Scientist: The surface our binder covers is a patch of strands and adjoining loops on a TonB family protein from Pseudomonadota, possibly one domain of it. The binder is a nanobody, numbered sequentially along its chain, with no antibody scheme.

Target sequence: MSARVIANVMPELPESLRDKPLEATVVVRFAIAADGNATATLIQATPDPRINQWLLGVFKHWRFFPALRDNAPVASTLEIRQPVSVQ

Starting nanobody: QVQLQESGGGLVQAGGSLRLSCVASGRTSDDYRDVWFRQAPGKERKFVAAIYDRATFYAESVKGRFTISRDNAKNTVHLQMNSLKPEDTAVYYCHSRDFPTGRSYWGKGTQVTVSS

Co-folded model of the target and the binder:
Amino acid sequence: MSARVIANVMPELPESLRDKPLEATVVVRFAIAADGNATATLIQATPDPRINQWLLGVFKHWRFFPALRDNAPVASTLEIRQPVSVQ
Amino acid sequence: QVQLQESGGGLVQAGGSLRLSCVASGRTSDDYRDVWFRQAPGKERKFVAAIYDRATFYAESVKGRFTISRDNAKNTVHLQMNSLKPEDTAVYYCHSRDFPTGRSYWGKGTQVTVSS
């Protein structure tokens, strides 16, 4: 059984970060340990470093259930494409 | 300093039921995931069931027989085990992952023995 996202809240971007229009897709890699601890890396970031830092803060609140091999939790990775739009 | 204490284990005949409890003390948040694992002698520790918020997950071998639930008022997670089989014999451990601190906690385990 592959790792699964169990919580993935995306808040609205703060107004202070909406000073430029932006349309991008972020690719985030989560390294998910057997205990469910996850760390996020932006393997495809937005062109705005302030938005990238904010996104990493958001992804720290995402929650995962680890992958299982023969009903034992194992470390794995999960890549997620996340659209970002600022009008 | 979260501490977990399991209870409710024991000896039961096949086809019987047990209800395990895992009481947590020292929690500082409500953002955590609880898991029941089990370990038979000489075997690896195996996933049984998990709960986060309202989401529940089960090992295929226990689906339809076991139910995980949470009583937040008592900081307790339960595992209702029905239609028990001898292969369910194991030490059952509760595990909790506290997301704000990144810490994980284990109970000391409770023995479940299912006789035929």
């Amino acid at each position: 059984m592959s790792a699964r996202v169990i919580a993935n809240v995306m808040p609205e971007l703060p107004e202070s970060l909406r000073d430029k229009p932006l349309e991008a897709t972020v690719v985030v890699r989560f390294a998910i340990a057997a205990d469910g601890n996850a760390t996020a890396t932006l393997i495809q970031a937005t062109p705005d470093p302030r938005i990238n830092q904010w996104l990493l803060g958001v992804f720290k609140h995402w929650r995962f259930f680890p992958a299982l091999r023969d009903n034992a939790p194992v470390a794995s990775t999960l890549e997620i494409r996340q659209p970002v739009s600022v009008q | 300093q979260v501490q977990l204490q399991e209870s409710g284990g024991g000896l039961v005949q096949a086809g019987g039921s047990l209800r395990l409890s895992c009481v947590a003390s020292g929690r500082t948040s409500d953002d955590y995931r609880d898991v029941w694992f089990r370990q038979a002698p000489g075997k690896e520790r195996k996933f049984v069931a998990a709960i986060y918020d309202r989401a529940t997950f089960y090992a295929e071998s226990v689906k339809g027989r076991f139910t995980i639930s949470r009583d937040n008022a008592k900081n307790t997670v339960h595992l209702q085990m029905n239609s028990l089989k001898p292969e369910d014999t194991a030490v059952y451990y509760c595990h909790s992952r506290d997301f704000p601190t990144g810490r994980s906690y284990w109970g000391k385990g409770t023995q479940v023995t299912v006789s035929s």

Colleague: The patch includes the target's Arg4 and Ile6, its Asp35 and Asn37, and the stretch from Arg63 to Pro73. Every structure and binding outcome here is computed, and none is measured.

Scientist: Each mutation goes into the parent sequence, our best nanobody so far. Tyr52 in CDR2 rests against the target's Ile6 and Arg63. What does Y52F do to the interaction?

Colleague: It is predicted to loosen it, leaving no reliable binding pose. Only the hydroxyl is removed, so that group may matter, though the contacts don't show how.

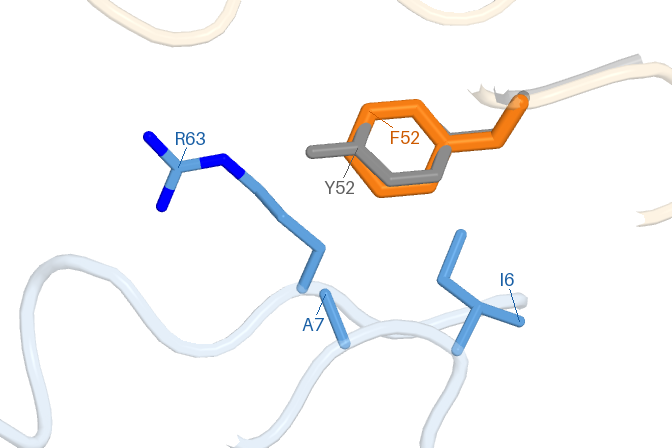
Y52F near the target's Ile6, Ala7 and Arg63, with the old side chain gray, the new one orange and target residues blue. The close-ups each come from a single predicted structure, whose polar contacts are dashed; some don't hold up in repeat predictions, and the text doesn't count them.

Scientist: Asp31 in CDR1 forms a salt bridge with the target's Arg63. Would you expect D31A to destabilise the complex?

Colleague: Yes, it is likely destabilised, and its arrangement becomes uncertain. Alanine has no charge to pair with the arginine, which probably explains the loss.

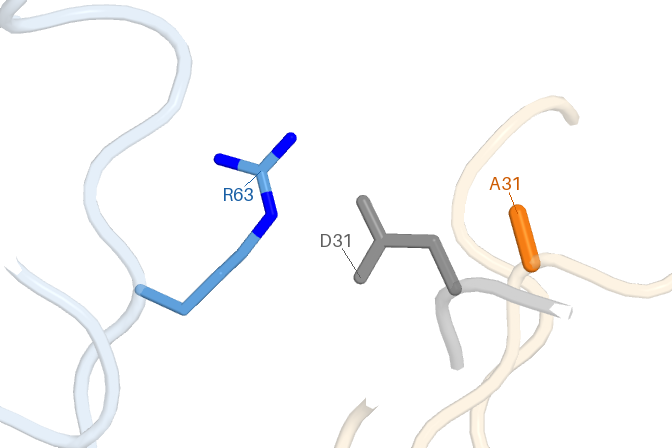
D31A beside the target's Arg63.

Scientist: Phe99 in CDR3 lies against that same arginine. Rate F99Q for affinity.

Colleague: Negative, the predictions say, with no convincing placement of the binder. An aromatic ring offers arginine a broad, flat face, which a flexible, polar glutamine presumably cannot replace.

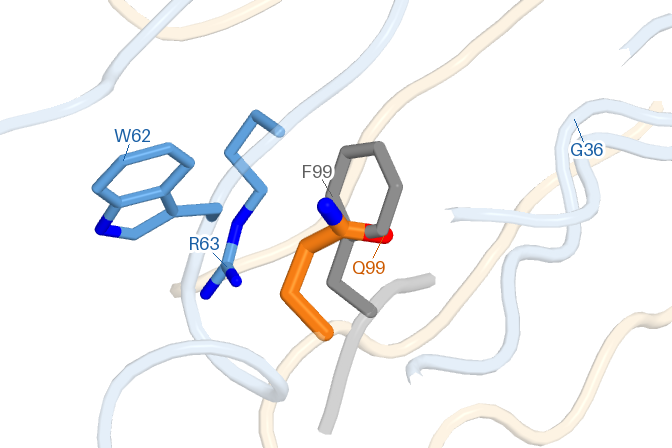
F99Q with the target's Gly36, Trp62 and Arg63.

Scientist: Arg33 in CDR1 hydrogen-bonds to the backbone of the target's Asp35. How does R33K affect the interaction?

Colleague: It is expected to loosen it, and no dependable pose emerges. Lysine may bring a charge into the interface without the reach and geometry that let arginine satisfy it.

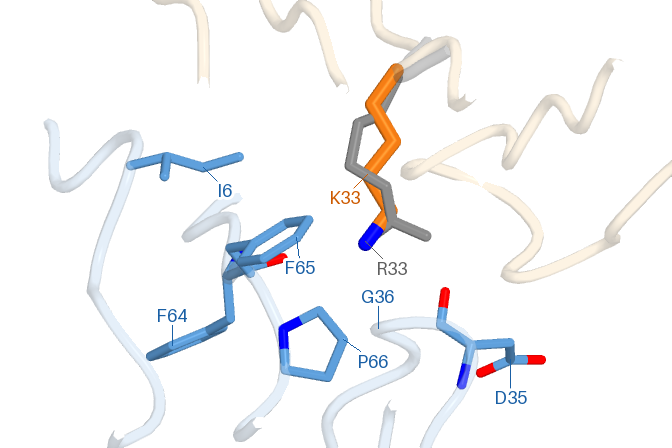
R33K laid onto the parent's pose, near the target's Asp35, Phe65 and Pro66.

Scientist: Ala50 in CDR2 touches the target's Phe65. Would A50I destabilise the complex?

Colleague: Yes, that is the prediction, and the binder has no clear position. Isoleucine suits a phenyl ring chemically, but its branched bulk may not fit here.

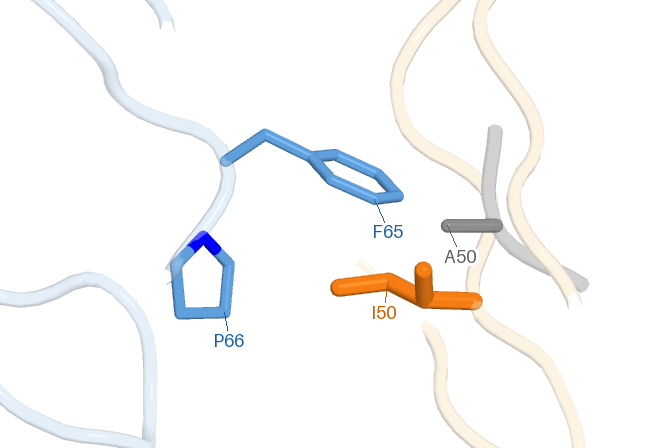
A50I by the target's Phe65 and Pro66.

Scientist: How would you rate A50Y, which puts a ring at that contact with the target's Phe65?

Colleague: Negative for predicted affinity, again without a trustworthy pose. Aliphatic and aromatic replacements both fare worse, which suggests that size is the problem.

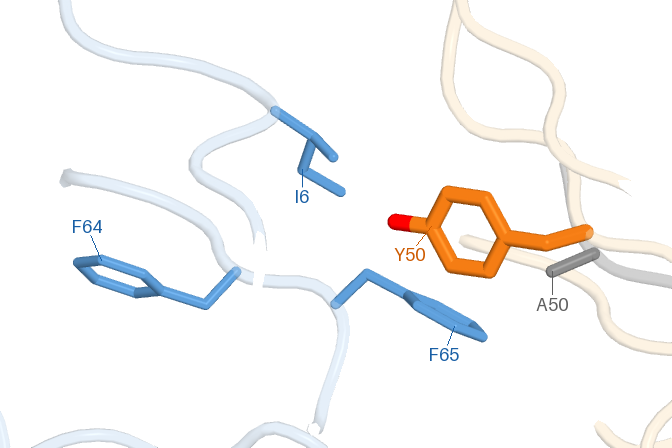
A50Y with the target's Ile6, Phe64 and Phe65.

Scientist: Back to Asp31 and its salt bridge to the target's Arg63. Say what D31V does to the interaction.

Colleague: It loosens the modelled interaction, and the pose is unresolved. Valine is nearer to aspartate in size than alanine is, but apparently bulk cannot stand in for charge.

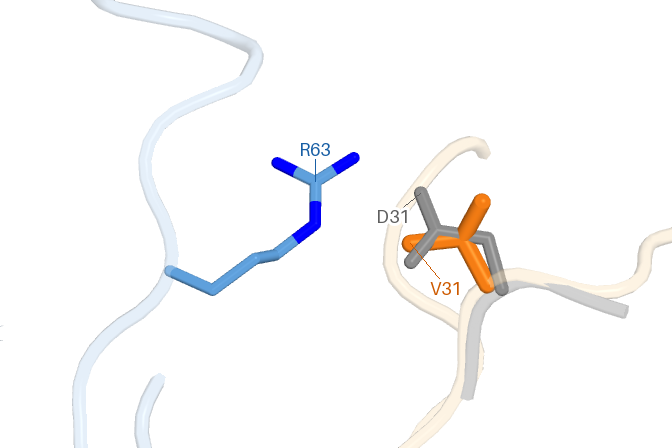
D31V laid onto the parent's pose, beside the target's Arg63.

Scientist: Would you expect F99P, replacing the ring against the target's Arg63, to destabilise the complex?

Colleague: Yes, it is likely less stable, with no well-defined binding mode. Proline lacks the aromatic face, as glutamine does, and may also constrain the CDR3 backbone.

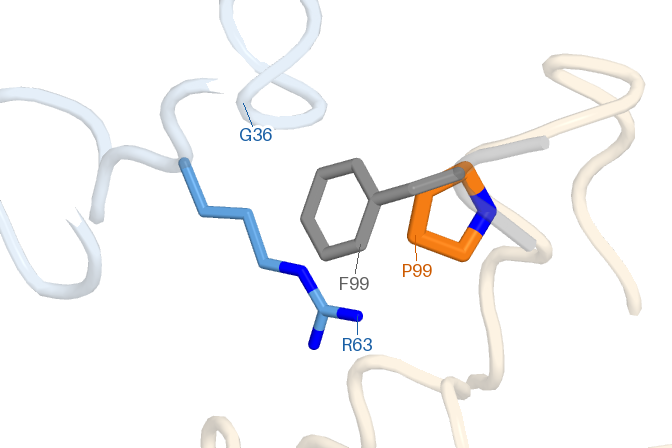
F99P near the target's Gly36 and Arg63.

Scientist: Arg97 in CDR3 makes a salt bridge with the target's Asp35, and both touches and hydrogen-bonds to its Asn37. Rate R97K.

Colleague: Positive for predicted affinity, so R97K joins the parent sequence. Lysine keeps those interactions and also settles against the target's Asp35 and Gly36. Its slimmer tip may fit this turn more closely while supplying the same charge.

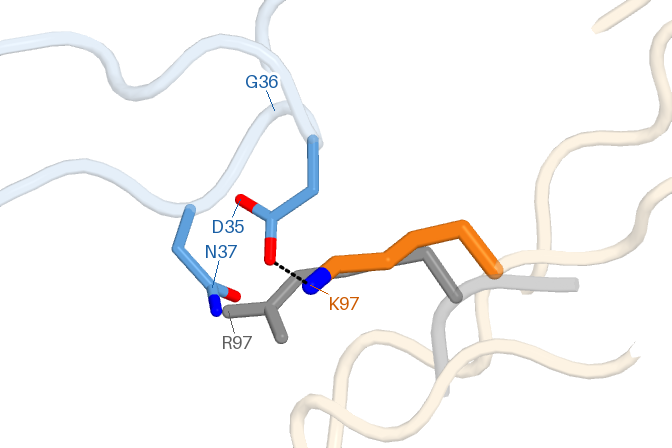
R97K with the target's Asp35, Gly36 and Asn37.

Scientist: Ser104, also in CDR3, only grazes the target's Asp35. What does S104R do to the interaction?

Colleague: It is predicted to loosen it, even though the arginine lies against Asp35 and forms a salt bridge. The contacts don't explain that. Possibly a further positive charge adds little when the binder's Lys97 already pairs with that aspartate.

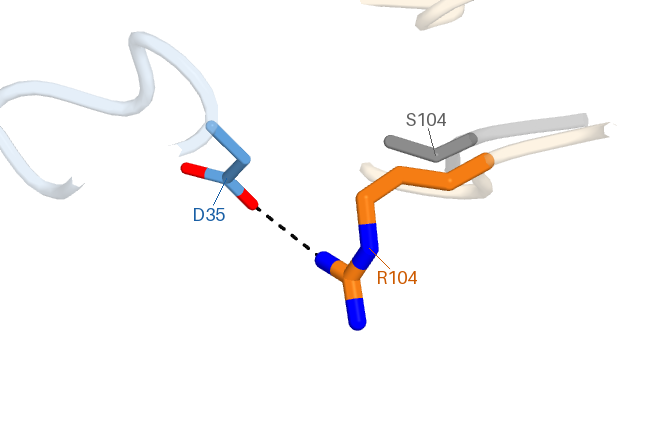
S104R beside the target's Asp35.

Scientist: In this parent, Tyr52 touches the target's Ile6, Ala7 and Arg63. Would Y52W destabilise the complex?

Colleague: Yes, severely according to the prediction, with no credible pose left. Tryptophan is larger and, like phenylalanine, lacks the hydroxyl. The site seems to need tyrosine's particular shape and polarity.

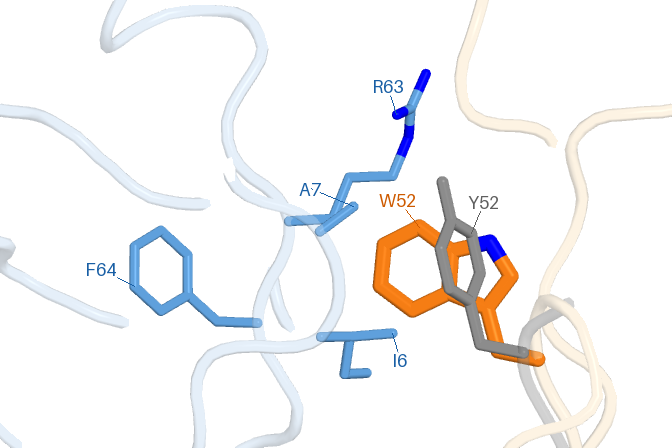
Y52W among the target's Ile6, Ala7, Arg63 and Phe64.

Scientist: Rate D31N, which swaps the acid paired with the target's Arg63 for an amide.

Colleague: Strongly negative for predicted affinity, and the binder cannot be placed with confidence. Asparagine keeps nearly the same shape and can still hydrogen-bond, so this is the clearest sign that the negative charge matters.

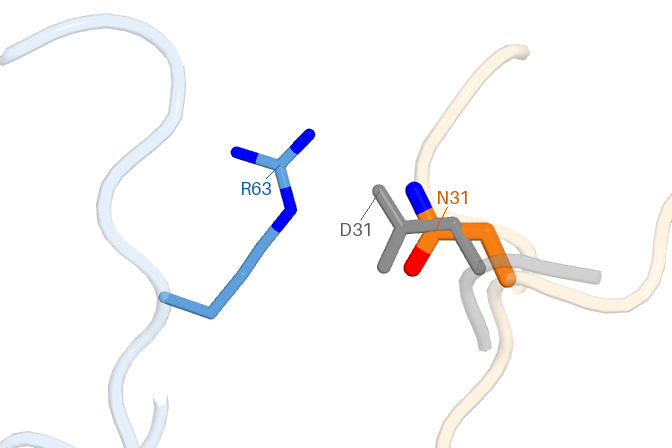
D31N next to the target's Arg63.

Scientist: Ala50 still touches the target's Phe65. What does A50Y do now that the parent carries Lys97?

Colleague: It is expected to loosen the interaction greatly, again with no settled pose. The change in CDR3 apparently makes no room for a ring here.

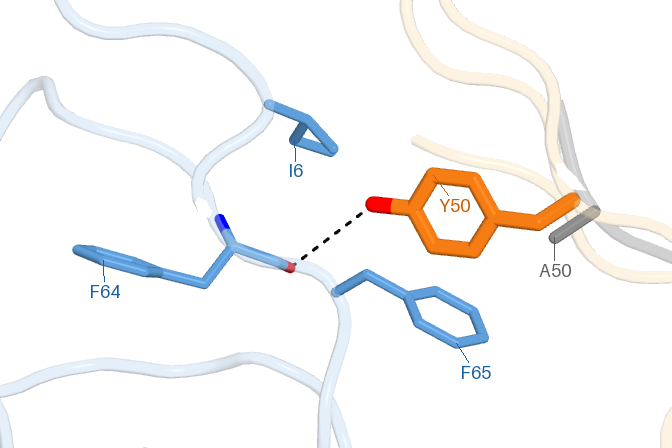
A50Y near the target's Ile6, Phe64 and Phe65.

Scientist: Phe57 in CDR2 lies on the target's Arg4 and Ile6. Would you expect F57R to destabilise the complex?

Colleague: No, the complex is likely far more stable, and F57R is carried forward. The arginine rests against the target's Met1 and Phe65 and hydrogen-bonds to the backbone of its Ser2 and Pro66. Those bonds plausibly outweigh the like charge of the target's Arg4 nearby.

The surroundings shift too. The binder's Tyr52 gains the target's Phe65 but loses its Ala7, and the binder's Ala55 now meets Ile6 and Phe65. The binder's Phe47 leaves Phe65, and its Lys97 no longer lies snugly on Asp35. Some of the benefit may come from this repacking.

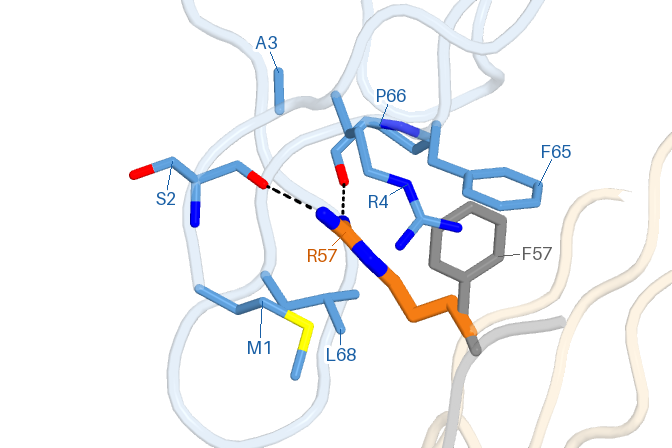
F57R with the target's Met1, Ser2, Arg4, Phe65 and Pro66.

Scientist: Take that Ala55 in CDR2, against the target's Ile6 and Phe65. Rate A55N.

Colleague: Strongly negative for computed affinity. Asparagine keeps both contacts and adds a hydrogen bond to the Ile6 backbone, but the binder's Lys97 loses its hydrogen bond to the target's Asn37. A larger, polar group in this hydrophobic spot may nudge the binder out of position.

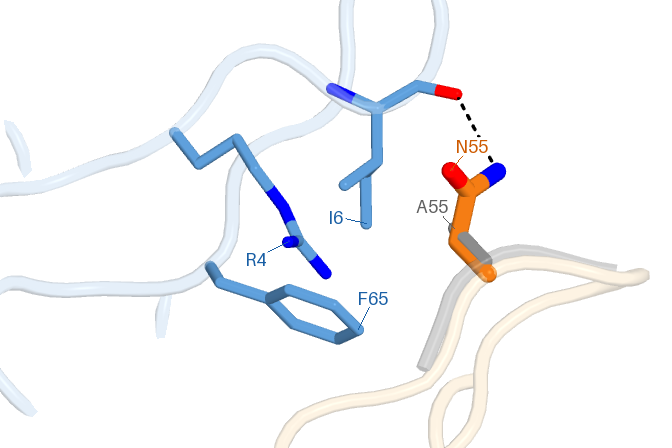
A55N with the target's Arg4, Ile6 and Phe65.

Scientist: Arg33 now touches the target's Phe65 as well as bonding to its Asp35 backbone. Say what R33M does to the interaction.

Colleague: It is predicted to tighten it, and R33M enters the parent sequence. Methionine gives up the hydrogen bond and nestles against the target's Phe65 and Pro66, while the binder's Phe47 loses its packing against the target's Asn71. An uncharged chain probably suits those nonpolar neighbours. That fits lysine's poor showing, although lysine appears in a different parent.

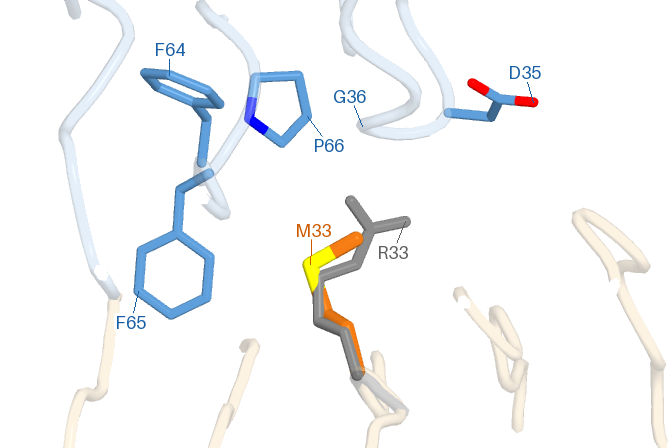
R33M near the target's Asp35, Phe65 and Pro66.

Scientist: Thr56 in CDR2 makes a backbone hydrogen bond with the target's Arg4. Would T56N destabilise the complex?

Colleague: No, predicted stability stays about the same, and the parent keeps threonine. Asparagine makes the same bond, presumably because a main-chain contact depends little on the side chain.

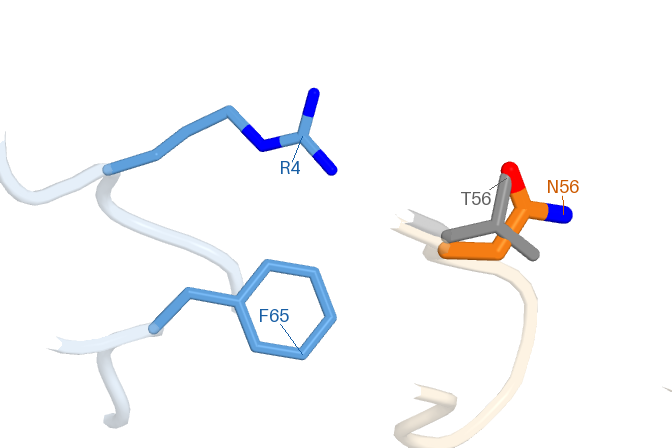
T56N by the target's Arg4 and Phe65.

Scientist: Pro100 in CDR3 has no lasting contact with the target. Rate P100Q for affinity.

Colleague: Null, most likely, so proline stays. The modelled glutamine just brushes the target's Arg63, probably too lightly to matter.

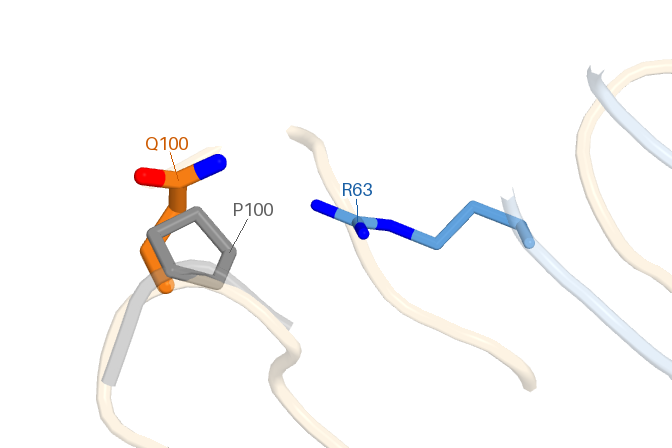
P100Q near the target's Arg63.

Scientist: Its neighbour Phe99 still lies against the target's Arg63. What does F99M do to the interaction?

Colleague: It is predicted to loosen it greatly, leaving the pose in doubt. Methionine is sizeable and hydrophobic, yet it fares poorly, as glutamine and proline do. That points to the aromatic ring itself, perhaps through a cation–π interaction.

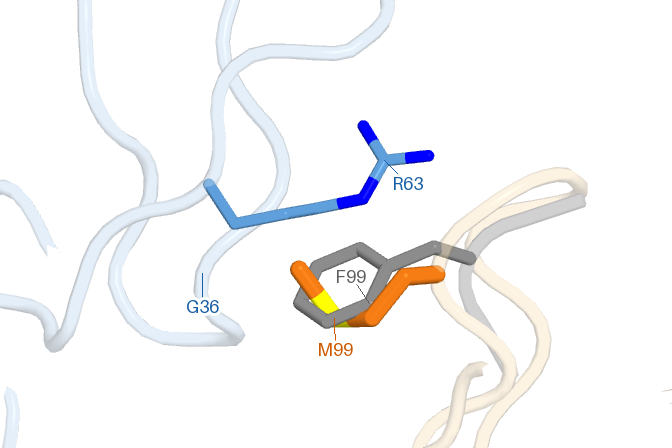
F99M laid onto the parent's pose, near the target's Gly36 and Arg63.

Scientist: Which design comes out best overall?

Colleague: The one with R33M+F57R+R97K. It is predicted to bind far better than the starting nanobody, and its interface is modelled with confidence.

Final nanobody: QVQLQESGGGLVQAGGSLRLSCVASGRTSDDYMDVWFRQAPGKERKFVAAIYDRATRYAESVKGRFTISRDNAKNTVHLQMNSLKPEDTAVYYCHSKDFPTGRSYWGKGTQVTVSS

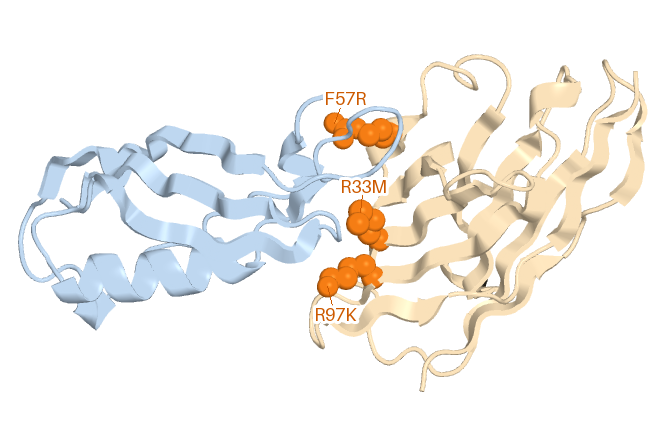
The whole final complex, with the target pale blue, the binder pale orange and side chains that differ from the start as orange spheres.

Scientist: So what does this target want from a binder?

Colleague: The predictions favor surrounding the target's Arg63 with an acid at binder position 31, tyrosine at 52 and an aromatic ring at 99. Around the target's Phe65, they favor small alanines at 50 and 55 and an uncharged methionine at 33. Arginine at 57 reaches the target's backbone at Ser2 and Pro66, and lysine at 97 pairs with its Asp35. The framework's Phe37, Lys46 and Phe47 cover the target's loop from Leu68 to Pro73, including a salt bridge to Asp70, though no mutation tests them.

Positions 56 and 100 tolerate the polar swaps tried. The predictions argue against neutralising 31, replacing Tyr52 with another aromatic, removing the ring at 99, enlarging 50, or placing lysine at 33. They also disfavor asparagine at 55 and arginine at 104, where a new hydrogen bond or salt bridge comes with a poorer overall result.